# Fitting a minibinder to a helix-turn-helix regulator

A helical surface that mixes aromatic and aliphatic side chains with charged ones poses a double problem: a binder must cover the greasy parts without stripping water from charges it cannot pair. The surface here belonged to a helix-turn-helix transcriptional regulator from Streptosporangiales, and the binder was an 85-residue helical miniprotein.

Target sequence: MNASEESNSTADEAWDPDWQLVGLRLRTAREYLNFAQQYVSDATGIPRTAISEIERGARKVDSLELRKLAKLYRKPIGFFLDQDADAAEADHAALMLARTLGPLTDNDREQVLKFAEFLQSAYAARQEEDAR

Starting binder: SAEKKRQIRESGAAFAALKAKAEKYTREEGMDMPPEDILERFMPELYAIANKFFKDQNITHPKIQAGAIKIMRDPLLEAIIKAKR

This is the structural model for those sequences.
């Protein structure tokens, strides 16, 4: 059971997966920067619990909140709202993974690059399927 | 090597197929399920794909493995959410 069940009982707006997608993209951007939710809360004035709810799609983000988050994450607002964008960007994922490891040996770097190549291959395979 | 690159492409295709499978399930059976519950149904296959990729490429660093799995969850969850649109 989750909050979506309560939202879905009344209207299409209350059961809108677009807010779940926006929330996922906000969470992904925060995690790629290695920001804790509390740090984002302190920087934006948005309560940490509200950030958690927004990221799960349990709460809609309003335009002022989104502007603050977009500024902090250094992304245009359209990045979070563009439903056609693919969140799985191999270059950003490789950078995030490298940041969480600290100093990299050459072997660590090679492993990170192989993972990025794997993600690029998955994206390419999906694009070939869609283009048919 | 050419074999290693072929293995990477095969693993990428398997992950793309997993995403497509999760999308199909969402549309056909999961429209009333929370996206996270649908994701958890497909996590065993995600682990299998990830672990085969790690074995094929001799990826042994535990933090790389854990981080890779965490990162792979995001596009799978996104595919599920988009399928509900």
């Amino acid at each position: 059971m989750n909050a979506s069940e309560e939202s879905n009982s009344t209207a299409d707006e209350a059961w809108d997966p677009d807010w779940q997608l926006v929330g996922l993209r906000l969470r992904t951007a925060r995690e790629y920067l290695n920001f804790a939710q509390q740090y984002v809360s302190d920087a934006t004035g948005i309560p940490r619990t509200a950030i958690s709810e927004i990221e799960r799609g349990a709460r809609k983000v309003d335009s002022l909140e989104l502007r603050k988050l977009a500024k902090l994450y250094r992304k245009p607002i359209g990045f979070f709202l563009d439903q056609d964008a693919d969140a799985a960007e191999a270059d950003h994922a490789a950078l995030m993974l490298a940041r969480t490891l600290g100093p990299l040996t050459d072997n660590d770097r090679e492993q990170v690059l192989k993972f990025a190549e794997f993600l690029q291959s998955a994206y390419a395979a999906r694009q070939e399927e869609d283009a048919r | 090597s050419a074999e290693k690159k072929r293995q990477i492409r095969e693993s990428g295709a398997a992950f793309a197929a997993l995403k497509a499978k999760a999308e199909k399930y969402t549309r056909e059976e999961g429209m009333d399920m929370p996206p996270e519950d649908i994701l958890e149904r497909f996590m065993p296959e995600l682990y299998a794909i990830a672990n085969k990729f790690f074995k094929d490429q001799n990826i042994t660093h535990p933090k790389i493995q854990a981080g890779a799995i965490k990162i792979m969850r995001d596009p799978l969850l996104e595919a599920i959410i988009k399928a509900k649109r």

Nothing was measured experimentally; all structures and binding effects were computational predictions. Each variant was compared with its parent, the best design up to that point.

## G12D and I71E

The G12D/I71E variant ranked far lower than the starting design and could not be placed reliably. In the parent, binder G12 grazed target F118, S121 and A122, while I71 rested against target A93, L97 and F115. Burying a carboxylate in either largely nonpolar spot was probably costly.

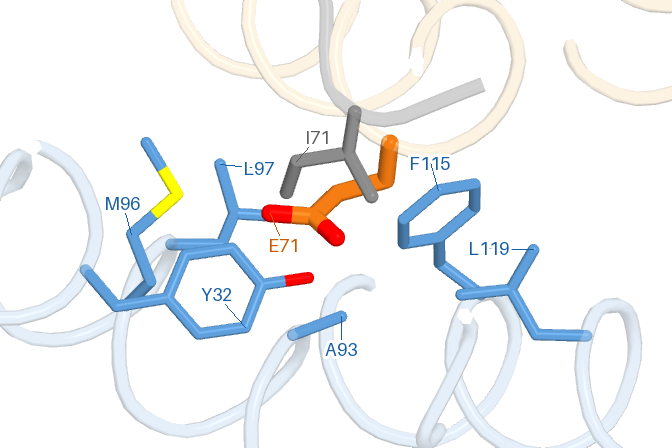
I71E overlaid on the parent's pose, with the old side chain gray, the new one orange and target residues, including A93, L97 and F115, blue. Here and below, any dashes link polar atoms that lie close in one sampled model; the text counts only contacts that most of the models share.

## N58L and R85I

Together, N58L and R85I were predicted to boost binding, and both were carried forward. Binder position 58 only brushed target Q111 with either side chain. R85 had touched target P17 and formed a salt bridge with D18; isoleucine instead lay against P17, D18 and L21. Elsewhere, binder P34 reached target W15, and Q57 and I59 gained contacts with target K114. Wider nonpolar coverage may have outweighed the lost ion pair.

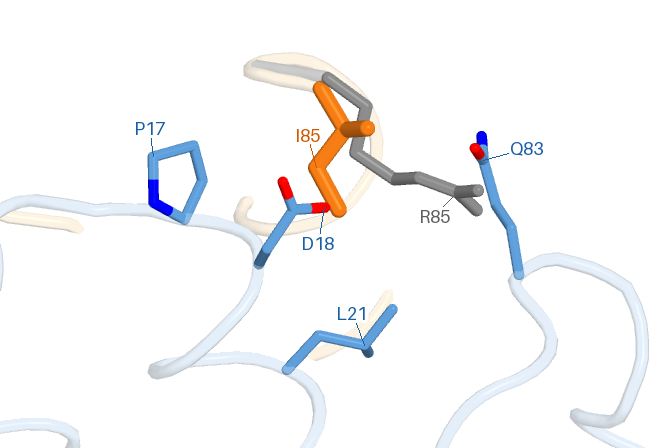
R85I beside target P17, D18, L21 and Q83.

## F15N and A68V

The calculation strongly disfavored F15N with A68V, and gave no trustworthy pose. Binder F15 had covered target F118 and A122, and A68 had sat against target F115. Asparagine removed an aromatic face, while valine may have crowded a close helix contact.

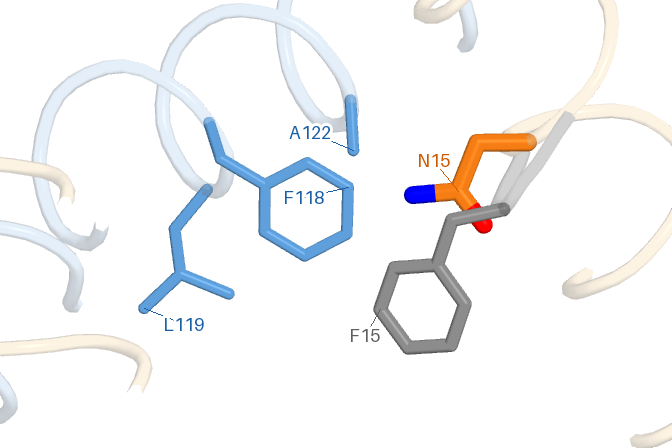
F15N overlaid on the parent's pose, near target F118, L119 and A122.

## I8L and G12L

I8L with G12L scored far below the parent. Binder L8 still touched target E117 and F118, and L12 now pressed on F118, S121 and A122. However, binder K5, S11 and F15 lost their respective contacts with target E117, F118 and A122. Despite some gains elsewhere, this suggested that bulk at position 12 wedged the first helix away.

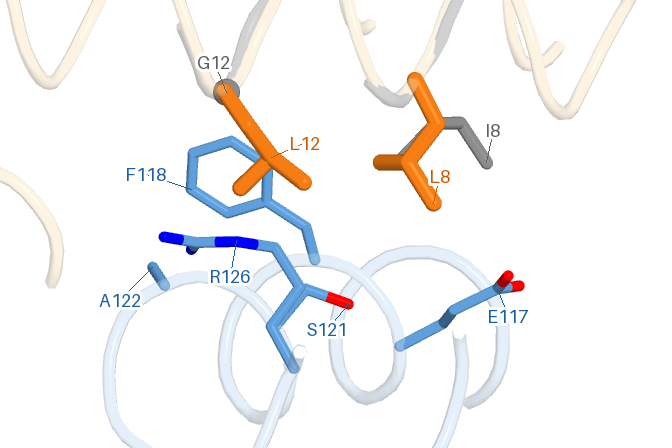
I8L and G12L near target E117, F118, S121 and A122, with the parent overlaid on the new pose.

## I71V and P75L

The I71V/P75L variant ranked higher and became the parent. The smaller valine kept target A93 and F115 but let go of M96. Binder P75 had no stable partner, and leucine only skimmed target L119. Binder A16 and K70 gained packing against target A122 and E31, respectively. Replacing a proline may have steadied the third helix, although the two changes were not separated.

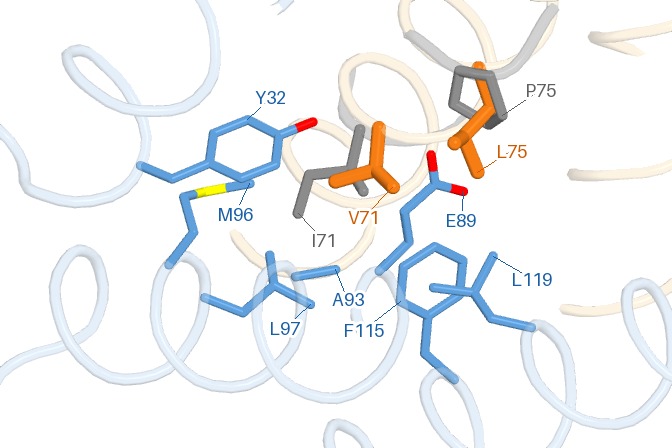
I71V and P75L with target A93, M96, F115 and L119.

## G67W and V71R

G67W plus V71R was predicted to diminish binding. Binder G67 had scarcely met target M96 and L97, whereas tryptophan lay against Y32, L97 and F115. Arginine lost target A93, kept F115, and added Y32 and a salt bridge to E89. The added contacts did not explain the decline; crowding or partial burial of the charge might.

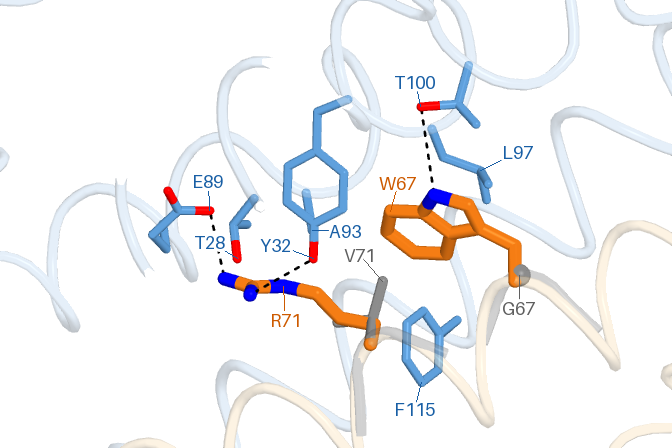
G67W and V71R among target Y32, E89, L97 and F115.

## A16G and M72Y

Combining A16G and M72Y gave a much lower ranking. Glycine gave up alanine's contact with target A122 and probably loosened the binder's helix. Tyrosine retained methionine's partners, target F115 and F118, and added L119, but its rigid, hydroxyl-bearing ring may have fitted less comfortably.

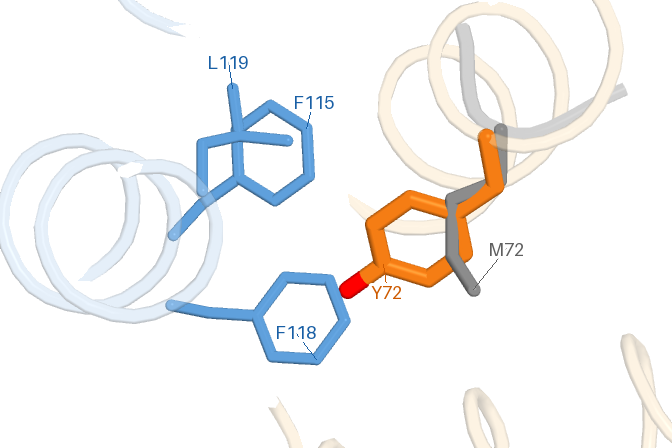
M72Y against target F115, F118 and L119.

## E23Y and I81M

The pair E23Y and I81M was disfavored by the calculation. Tyrosine abandoned the salt bridge to target R126 and found no lasting replacement. Methionine held target Q20 and L24 but missed P17 and L21, which the branched isoleucine had also covered. Either loss could have mattered.

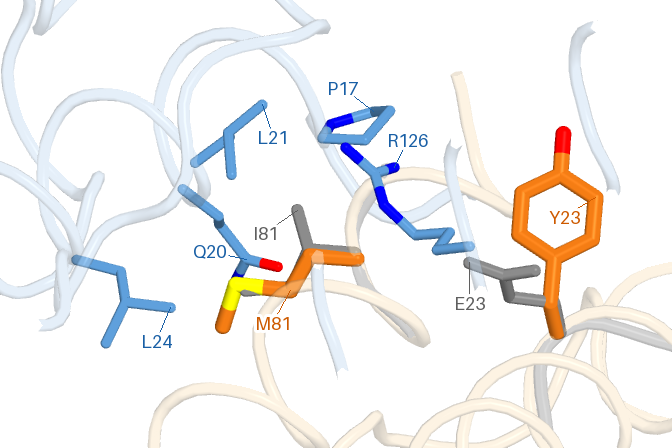
I81M and E23Y with target P17, Q20, L21, L24 and R126.

## I8M and E78V

With I8M and E78V, the design scored below the parent. Methionine added target K114 to the existing E117 and F118 contacts. Valine touched target L21 and L24 and removed a charge near D86, but sacrificed glutamate's salt bridge with R25. That pairing may have been worth more than the extra packing.

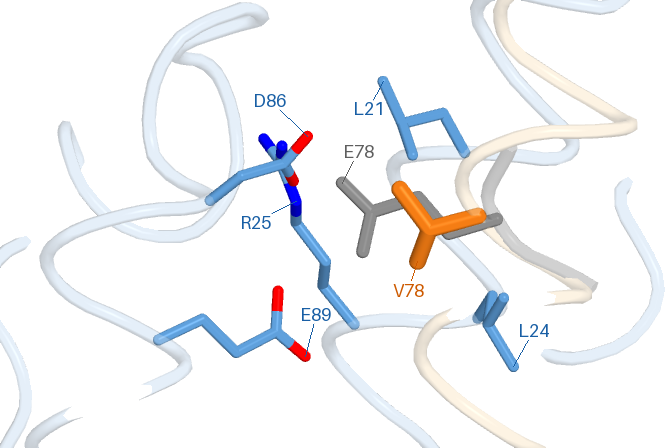
E78V near target L21, L24, R25 and D86.

## I8L and K82Y

Predicted binding diminished with I8L and K82Y. Leucine again preserved the contacts at position 8. Binder K82, although close to positively charged target R25, had touched L21, hydrogen-bonded to the Q83 backbone and paired with D86. Tyrosine kept only packing against Q83, a plausible source of the decline.

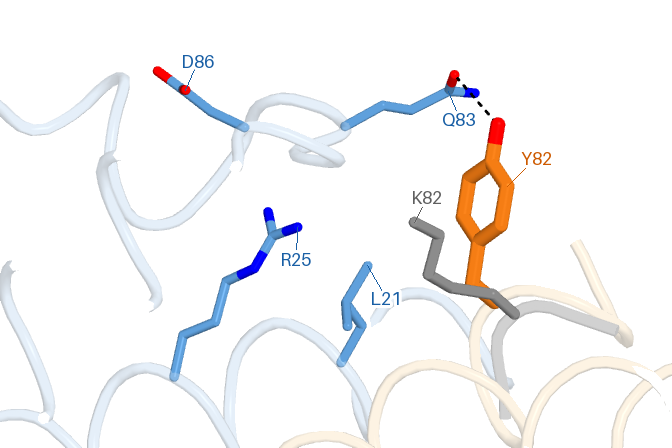
K82Y beside target L21, R25, Q83 and D86.

## S11Q and D74E

The S11Q/D74E variant ranked lower. Glutamine lay against target F118 as serine had. Binder D74 had paired with target R27, touched T28 and hydrogen-bonded to Y32. Glutamate kept that hydrogen bond and stayed near negatively charged E31, but lost R27 and T28, suggesting that reach mattered as well as charge.

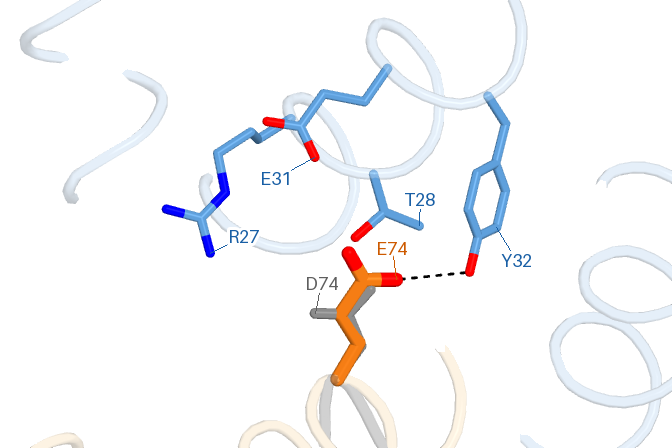
D74E among target R27, T28, E31 and Y32.

## R9K and I85R

R9K with the reversion I85R scored below the parent. Binder position 9 remained at the fringe of target S121. R85 recovered its salt bridge to target D18 and engaged Q83, but lost isoleucine's packing with P17 and L21. This supported a preference for isoleucine, though both comparisons included a second change.

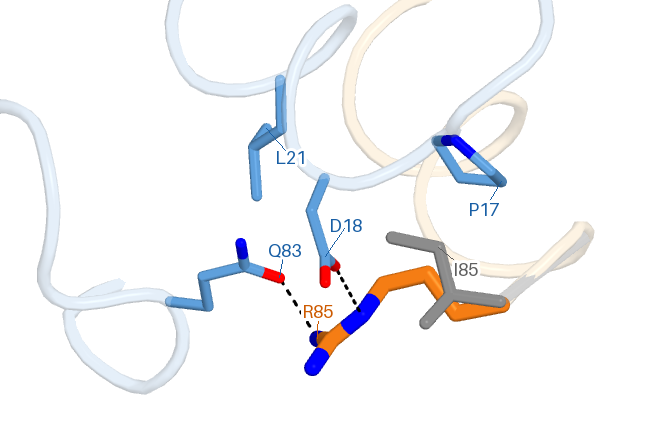
I85R with target P17, D18, L21 and Q83.

## G12I and L75H

G12I and L75H together were predicted to diminish binding sharply. Binder I12 met target F118, S121 and A122, while I8 lost target E117 and F118, and F15 lost target A122. Again, the first helix appeared to have been pushed aside. Histidine exchanged a glancing contact with target L119 for packing against A88, with an unknown share in the result.

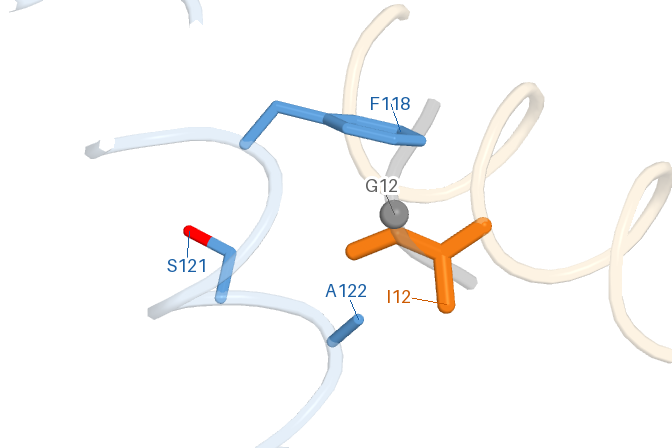
G12I facing target F118, S121 and A122.

## D74F and K84G

The variant carrying D74F and K84G ranked far lower. Phenylalanine traded aspartate's network with target R27, T28 and Y32 for contact with L24. Glycine lost lysine's contact with target P17, and neighboring binder I85 slipped off target L21, perhaps because the helix end frayed.

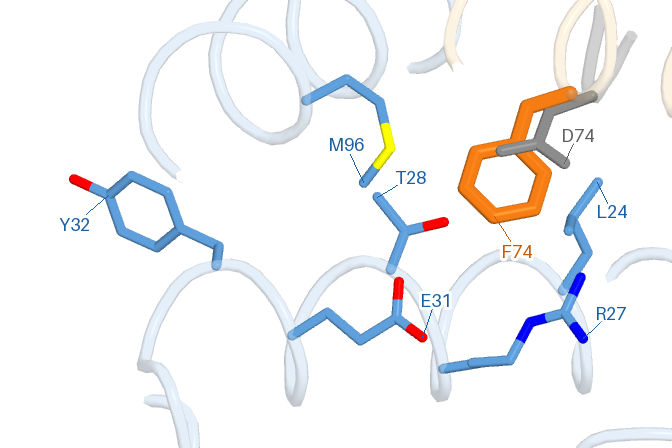
D74F near target L24, R27, T28 and Y32.

## G12S and K84Y

G12S with K84Y was heavily disfavored by the calculation. Serine contacted target F118, S121 and A122 and hydrogen-bonded to the F118 backbone, yet binder F15 and A16 both lost target A122. Even a small side chain may have been too much here. Tyrosine's shift from target P17 to L24 could also have contributed.

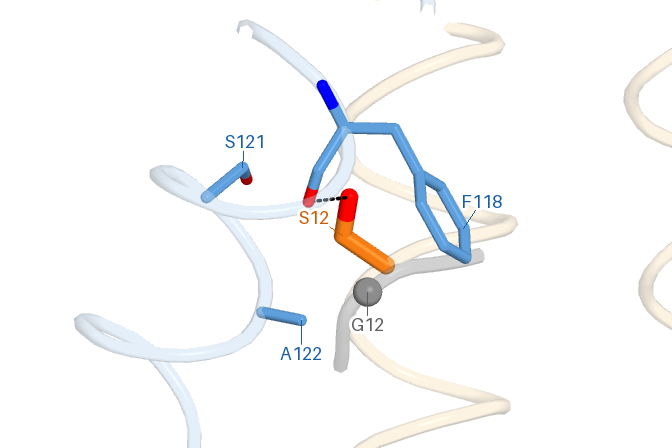
G12S beside target F118, S121 and A122.

## F15Y and L77P

The F15Y/L77P variant scored far below the parent, and its placement was uncertain. Tyrosine added a hydroxyl to the ring that had covered target F118 and A122. Proline replaced a leucine resting on target L24 and probably disrupted the binder's third helix, so the result said little about tyrosine alone.

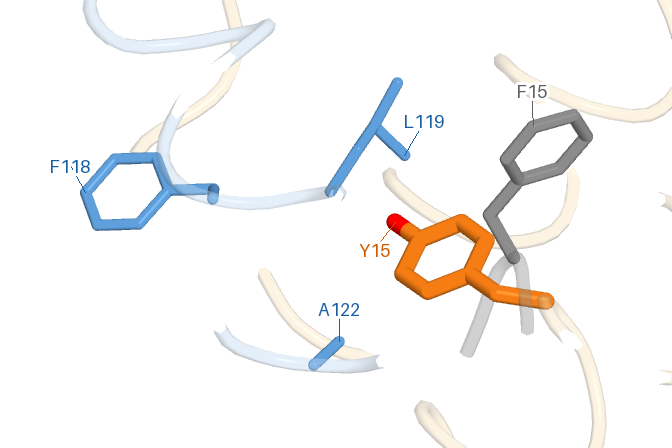
F15Y overlaid on the parent's pose, with target F118, L119 and A122.

## The design with N58L, I71V, P75L and R85I

The best design carried these four changes, ranked far higher than the start and had a confidently predicted interface.

Final binder: SAEKKRQIRESGAAFAALKAKAEKYTREEGMDMPPEDILERFMPELYAIANKFFKDQLITHPKIQAGAIKVMRDLLLEAIIKAKI

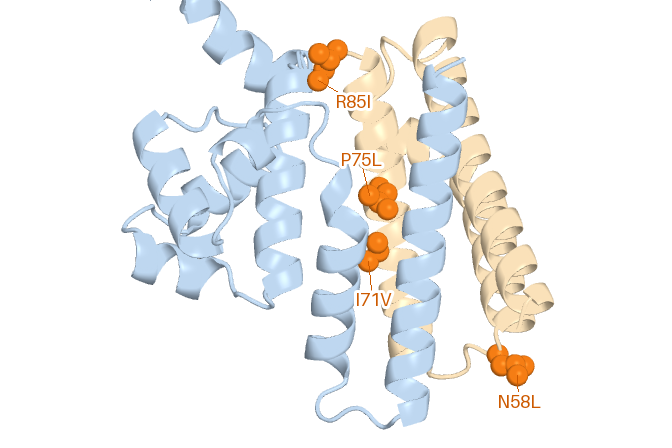
The final complex, with the target pale blue, the binder pale orange and the changed side chains as orange spheres.

The predictions favored a nonpolar core over target F115 and F118, supplied by binder I8, F15, I49, F53, A68, V71 and M72. Beside it, binder I64 and the backbone of T60 and H61 engaged target Q111; these positions, like I49 and F53, were never varied. Aliphatic binder L77, I81 and I85 covered a second patch around target P17, L21 and L24. At the edges, the favored design paired binder E23, D74, E78 and K82 with target R126, R27, R25 and D86, respectively.

Because changes always came in pairs, preferences at single positions remained inferences. The most consistent was for glycine at binder position 12, where every replacement appeared in a strongly disfavored variant. The predictions also leaned toward a compact nonpolar residue at 71 and leucine at 75. They argued against charges in the core, new glycines or prolines within helices, and hydrophobic bulk at the expense of the salt bridges made by binder positions 23, 74, 78 and 82.